Biochemist: The site on this Bacillus RNA polymerase sequence, possibly a single domain, is mostly helical and sets acidic and polar side chains beside aromatic and aliphatic ones. How does a nanobody cover the greasy parts while satisfying the polar ones?

The target is: MLMIFNSEEDLIIAMKKHDQDALKEVIDQYGKLILYIIHKSLSTPIEKQYVDDCYNDVFTVIWFNIDQFDNVKSGIIAAFYRYHV

The starting nanobody is: EVQLLESGGGEVQPGGSLRLSCAASGFTVGTSSMSWYRQAPGKQREWVSVITSIGRIMYAESVKGRFTISRDNAKNTLYLQMSSLRAEDTAVYYCVRLVVTYGSGGGSPEEYWGQGTLVTVKP

Structural biologist: All the structures and binding outcomes here are computed, not measured. Numbering runs sequentially along each chain, with no antibody scheme. Initially, CDR1 and CDR2 sit around target D57, CDR3 reaches across target L23, I27, Y55 and W63, and the framework meets target F64.

Biochemist: What does S33L/I54F do?

Structural biologist: S33 in CDR1 hydrogen-bonds to target N56, D57 and T60, and I54 in CDR2 rests against target H84. The pair is predicted to weaken binding greatly, and no reliable pose emerges. Leucine may fit poorly in that polar spot, but either mutation could be responsible.

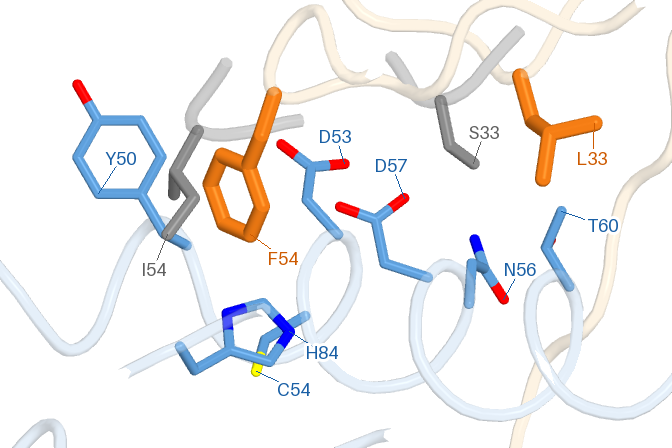
S33L/I54F near target N56, D57, T60 and H84, with old side chains gray, new ones orange and target residues blue. Each close-up shows one of several predicted models, with close polar atoms joined by dashes; a bond that most other predictions lack is treated as absent in the text.

Biochemist: And S33H/V99Q?

Structural biologist: S33 has those same hydrogen bonds, while V99 in CDR3 only grazes target N56. Predicted binding is much weaker, again without a trustworthy pose. Histidine can hydrogen-bond, so size may be the difficulty at 33, though V99Q clouds that inference.

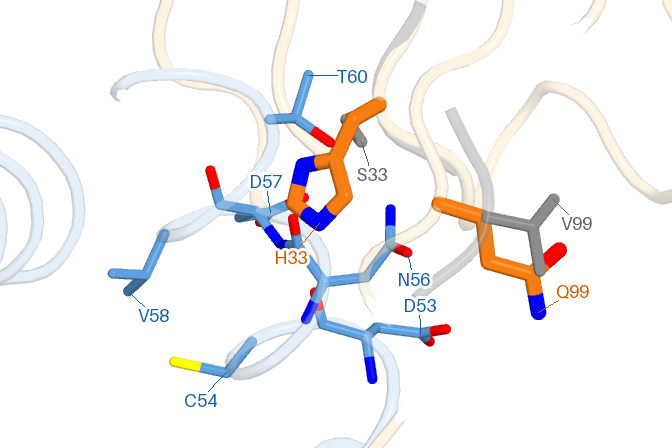
S33H/V99Q laid onto the earlier design's pose, near target N56, D57 and T60.

Biochemist: What about S108G in CDR3?

Structural biologist: S108 just brushes target K24. The mutation leaves predicted binding about the same. Glycine brushes K24 too, suggesting that the serine hydroxyl adds little.

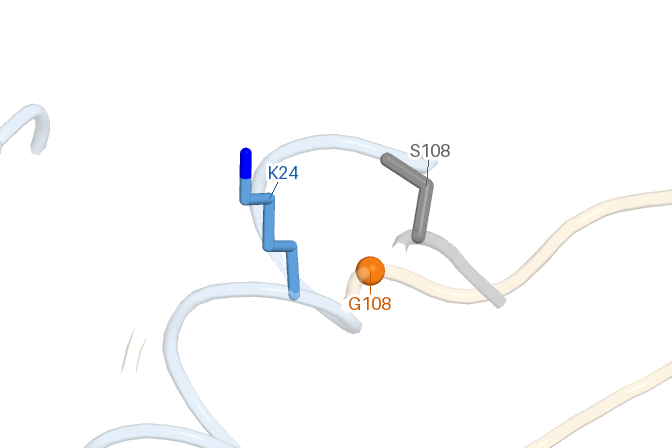
S108G beside target K24.

Biochemist: How does the charge reversal R56E fare?

Structural biologist: R56 in CDR2 hydrogen-bonds to the backbone of target R82 and lies against target Y83. Binding is predicted to hold steady. Glutamate forms a salt bridge with R82, plausibly trading one polar interaction for another.

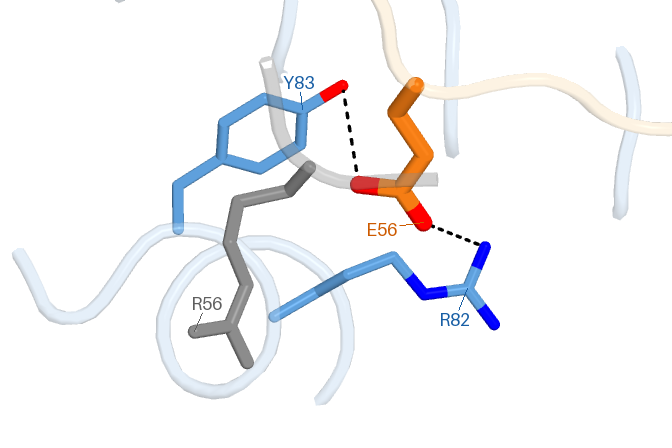
R56E with target R82 and Y83.

Biochemist: What happens when Y102F removes a hydroxyl?

Structural biologist: Y102 in CDR3 sits against target L35 and Y55. No real change in binding is predicted. Phenylalanine keeps both contacts and adds target K32, so the ring seems to do the work.

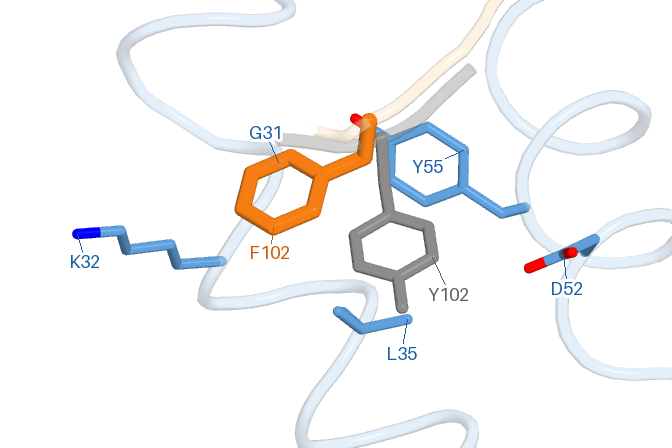
Y102F near target K32, L35 and Y55.

Biochemist: And in combination, as S53I/Y102F?

Structural biologist: Y102 has the contacts just described, and S53 in CDR2 touches target D53 and hydrogen-bonds to target D57. Modelled binding stays level. I53 gives up those bonds and leans on target D53 and N56, while F102 adds target G31 and K32. Extra packing may offset the polar losses.

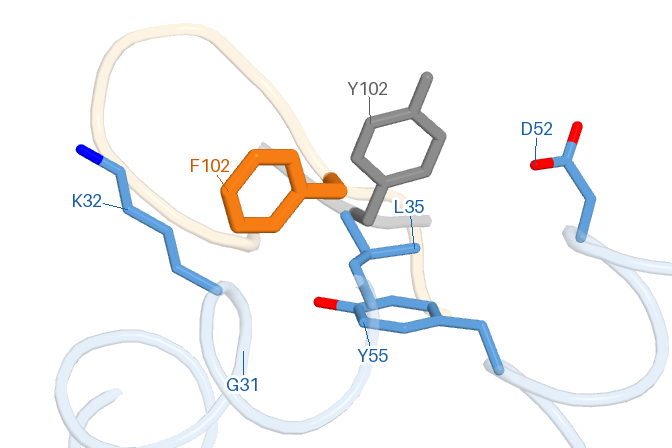
Y102F in the double variant, near target G31, K32, L35 and Y55.

Biochemist: What does L98M do?

Structural biologist: L98 in CDR3 contacts target L23, T60 and W63, and its backbone hydrogen-bonds to target N56. Predicted binding is essentially unchanged. Methionine retains only T60 and W63, but CDR2 gains packing on target D57, T60 and V61, which may compensate.

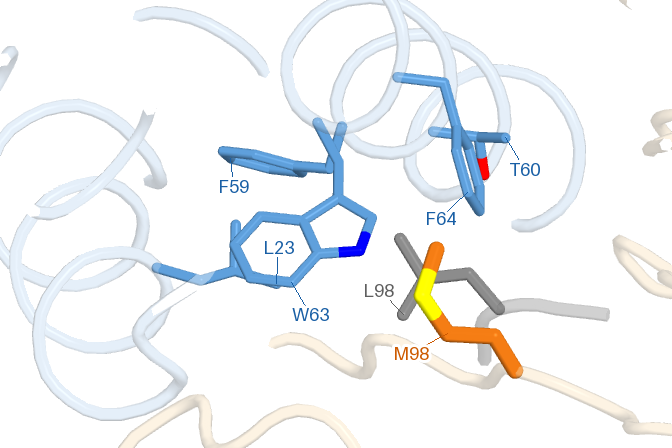
L98M among target L23, T60, W63 and F64.

Biochemist: And V96M?

Structural biologist: V96, at the base of CDR3, touches target F64. The variant is expected to bind about as well as the baseline. Methionine finds no lasting partner, so the valine contact appears dispensable.

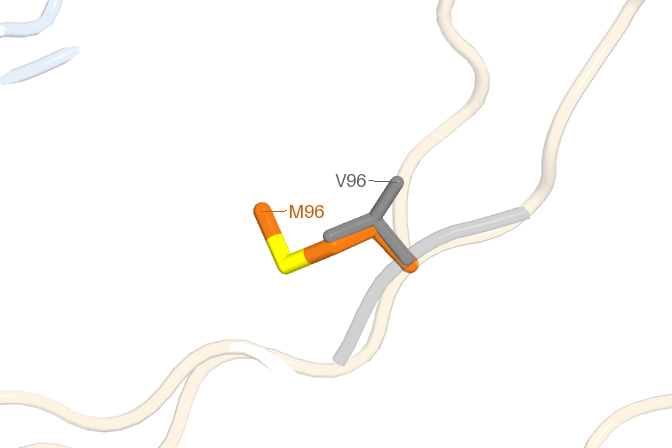
V96M with the old binder laid onto the new pose and no target residue close enough to draw.

Biochemist: What about two tyrosines, M58Y/V96Y?

Structural biologist: M58 in CDR2 rests on target Y83, and V96 on target F64. Together the mutations make little difference to predicted binding. Y58 merely skims target V61, N65 and R82, and Y96 skims target Q20, W63 and F64. Neither ring seems to find a snug seat, and the starting design remains the baseline.

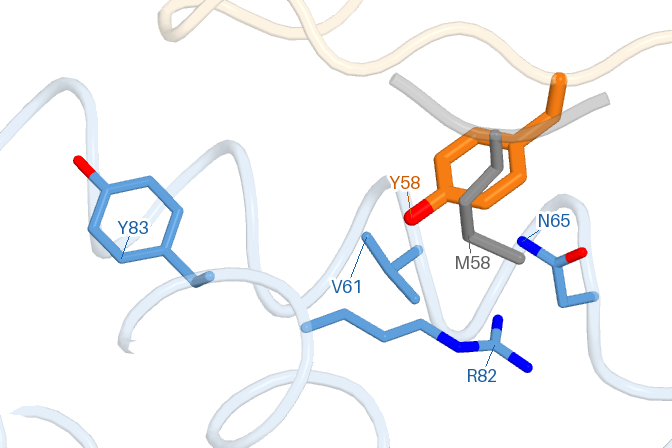
M58Y near target V61, N65, R82 and Y83.

Biochemist: How about V100F/G107A, both in CDR3?

Structural biologist: V100 lies against target I27, Y55 and F59, with a backbone hydrogen bond to target N56, while G107 has no stable contact. This variant is predicted to strengthen binding and becomes the baseline. F100 keeps the backbone bond and settles among target L23, N56, F59, T60 and W63, whereas A107 still has no steady partner. A large ring filling that mostly hydrophobic patch is the likely explanation, although neither mutation is tested alone.

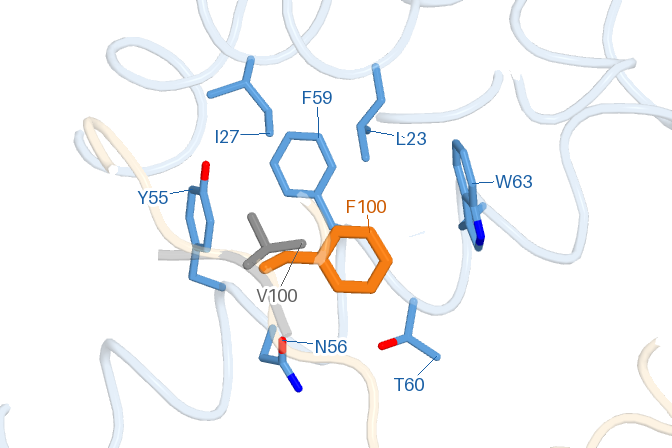
V100F among target L23, N56, F59, T60 and W63.

Biochemist: With those two carried forward, what does L98V do?

Structural biologist: In this baseline, L98 rests against target F64. Shortening it is predicted to weaken binding. Valine makes only glancing contact with target N56 and F64, probably because it lacks leucine's reach.

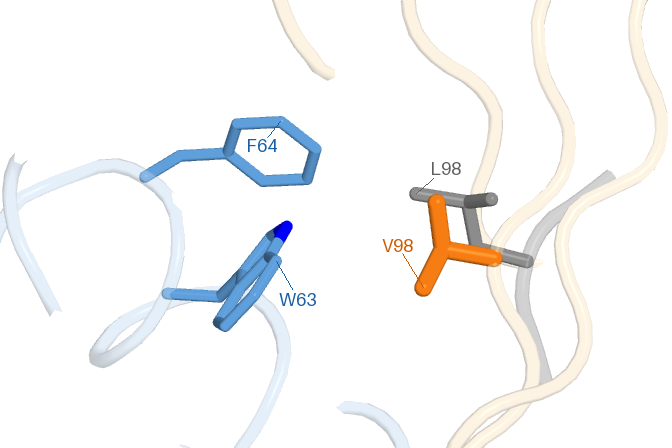
L98V beside target W63 and F64.

Biochemist: And I54R?

Structural biologist: I54 now touches target Y83, and its backbone hydrogen-bonds to target D57. Arginine strengthens predicted binding, so it joins the baseline. It keeps both interactions and adds a hydrogen bond to Y83, while binder L98 regains its backbone bond to target N56. A long side chain that can both pack and donate hydrogen bonds seems to suit this edge, and its charge may complement the acidic surroundings.

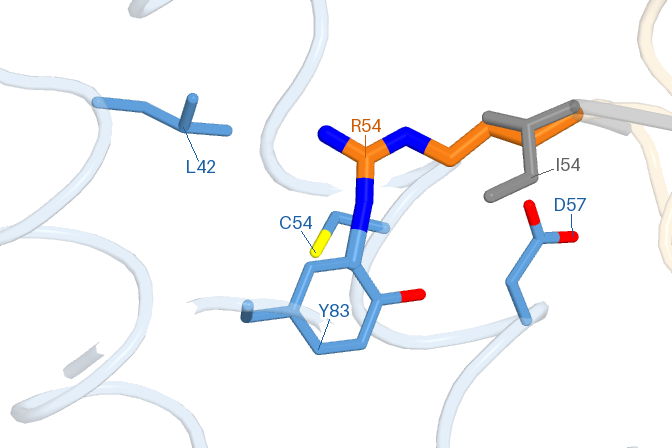
I54R near target C54, D57 and Y83.

Biochemist: What does P109V do in CDR3?

Structural biologist: P109 sits against target L23 and W63. The prediction is weaker binding. Valine holds L23 but loses W63, and the bond from binder L98 to target N56 disappears, although binder A107 picks up target K24 and I27. In this setting, replacing proline may let the loop settle less favorably.

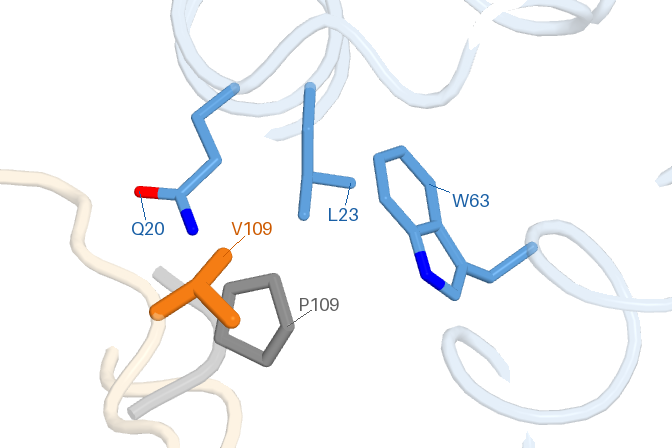
P109V near target Q20, L23 and W63.

Biochemist: And R54W/F100L?

Structural biologist: R54 hydrogen-bonds to target D57 and Y83, and F100 occupies the patch around target F59 and W63. Binding is predicted to weaken sharply, with no dependable pose to inspect. Losing arginine's polar tip, the phenyl ring or both could explain it.

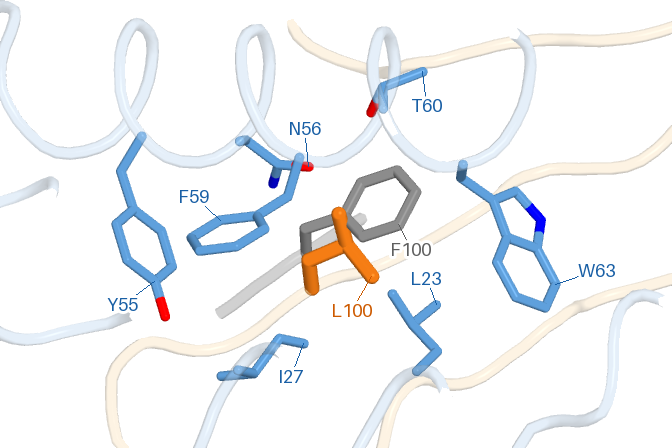
F100L among target L23, F59, T60 and W63.

Biochemist: How does S108G behave on the current baseline?

Structural biologist: Here S108 lightly touches target Q20, L23, K24 and I27. Computed binding hardly moves. Glycine makes a backbone hydrogen bond to Q20, apparently with no net benefit, so serine stays.

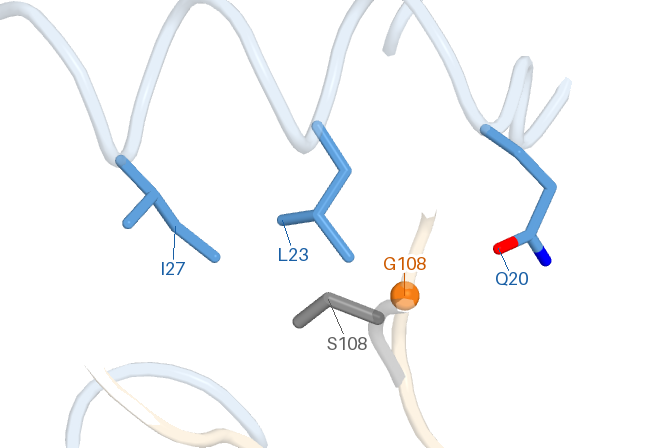
S108G near target Q20, L23 and I27.

Biochemist: What about S53R/T101V?

Structural biologist: S53 hydrogen-bonds to target D57 through both side chain and backbone, and T101 in CDR3 grazes target I27 and Y55. The pair is predicted to weaken binding. Yet R53 gains a salt bridge to target D53 and a hydrogen bond to target N56, while V101 grazes the same residues as before. The serine's side-chain bond goes, as do the bonds from binder S33 and L98 to N56. Those losses may outweigh the gains, but T101V could also contribute.

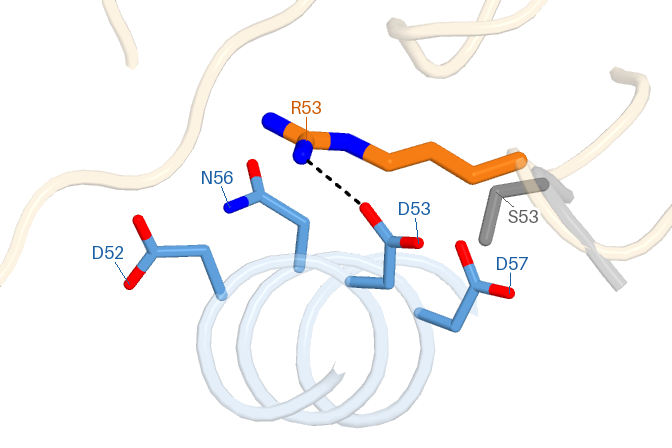
S53R with target D52, D53, N56 and D57.

Biochemist: And S33T/T52K?

Structural biologist: S33 now hydrogen-bonds to target N56 and T60, and T52 in CDR2 lies against target D57 and T60. A large weakening of binding is predicted, and the variant cannot be placed with confidence. Both mutations add bulk near T60, so crowding may override any attraction between lysine and D57.

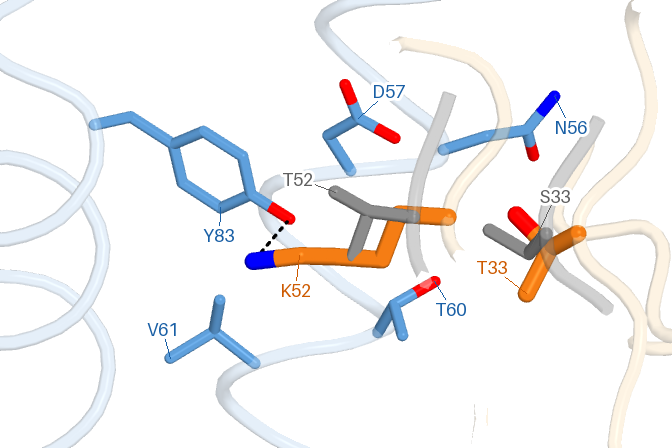
S33T/T52K near target N56, D57, T60 and V61.

Biochemist: What does L98Y do?

Structural biologist: L98 touches target F64 and makes its backbone bond to target N56. Tyrosine is predicted to weaken binding severely. It still meets F64 but loses that bond. The contacts alone hardly explain so large a drop, though the rigid ring may be hard to accommodate.

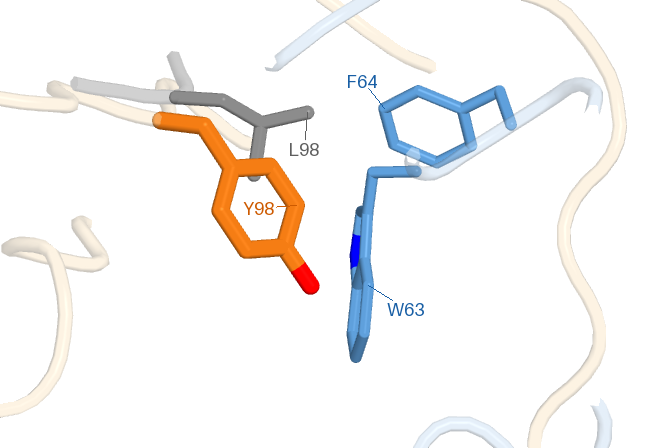
L98Y beside target W63 and F64.

Biochemist: And T52S/P109V?

Structural biologist: T52 rests on target D57 and T60, and P109 on target L23 and W63. This pair is predicted to strengthen binding, and both mutations are kept. S52 preserves the packing and adds a hydrogen bond to D57. V109 now holds both L23 and W63, and its backbone bonds to target Q20. CDR2 also rearranges its bonds, with S53 turning to the backbone of target D53 and D57. Since P109V alone weakens predicted binding, T52S seems to permit a fit that accommodates valine, but its effect without P109V is unknown.

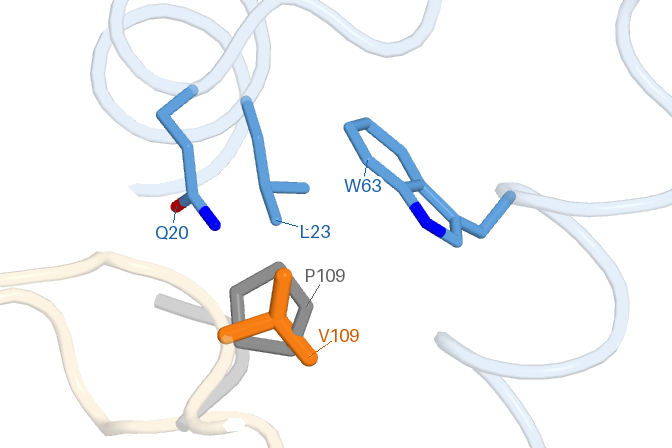
P109V in the double variant, near target Q20, L23 and W63.

Biochemist: Which design is best overall?

Structural biologist: The one carrying T52S/I54R/V100F/G107A/P109V. It is predicted to bind far more strongly than the start, with moderate confidence in the modelled interface.

Its sequence is: EVQLLESGGGEVQPGGSLRLSCAASGFTVGTSSMSWYRQAPGKQREWVSVISSRGRIMYAESVKGRFTISRDNAKNTLYLQMSSLRAEDTAVYYCVRLVFTYGSGGASVEEYWGQGTLVTVKP

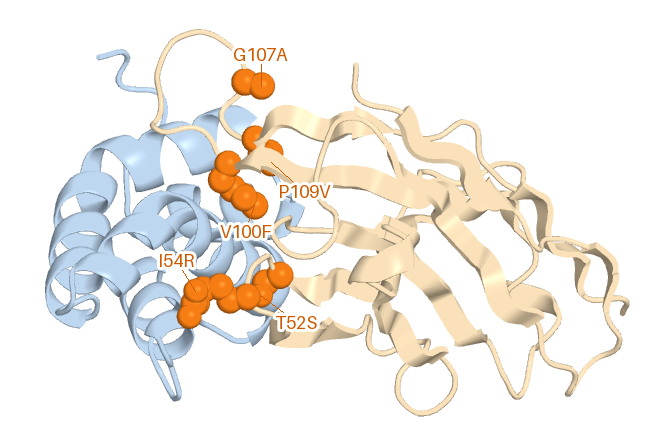
The whole final complex, with the target pale blue, the binder pale orange and side chains that differ from the start as orange spheres.

Biochemist: So what does this target want from a binder?

Structural biologist: Against target D53, D57 and T60, the predictions favor small hydrogen-bonding side chains, namely serines at binder 33, 52 and 53. Beside them they favor arginine at binder 54, which in the final model lies along target C54, D57 and V85 and bonds to the backbone of target H84.

On the hydrophobic side, they favor phenylalanine at binder 100 against target L23, F59 and W63, with its backbone bonded to target N56. Binder 98 suits leucine against target F64, with methionine tolerated in the starting design. Binder 102 takes either tyrosine or phenylalanine against target L35 and Y55. Binder 109 suits a compact nonpolar residue that reaches both target L23 and W63, either proline or, alongside S52, valine. The substitutions tried at binder 56, 58, 96 and 108 matter little.

The predictions argue against valine or tyrosine at binder 98, and against replacing R54 and F100 together. They also caution against extra bulk at binder 33 and long cationic side chains at 52 or 53, even with target acids nearby, though that evidence comes only from paired mutations.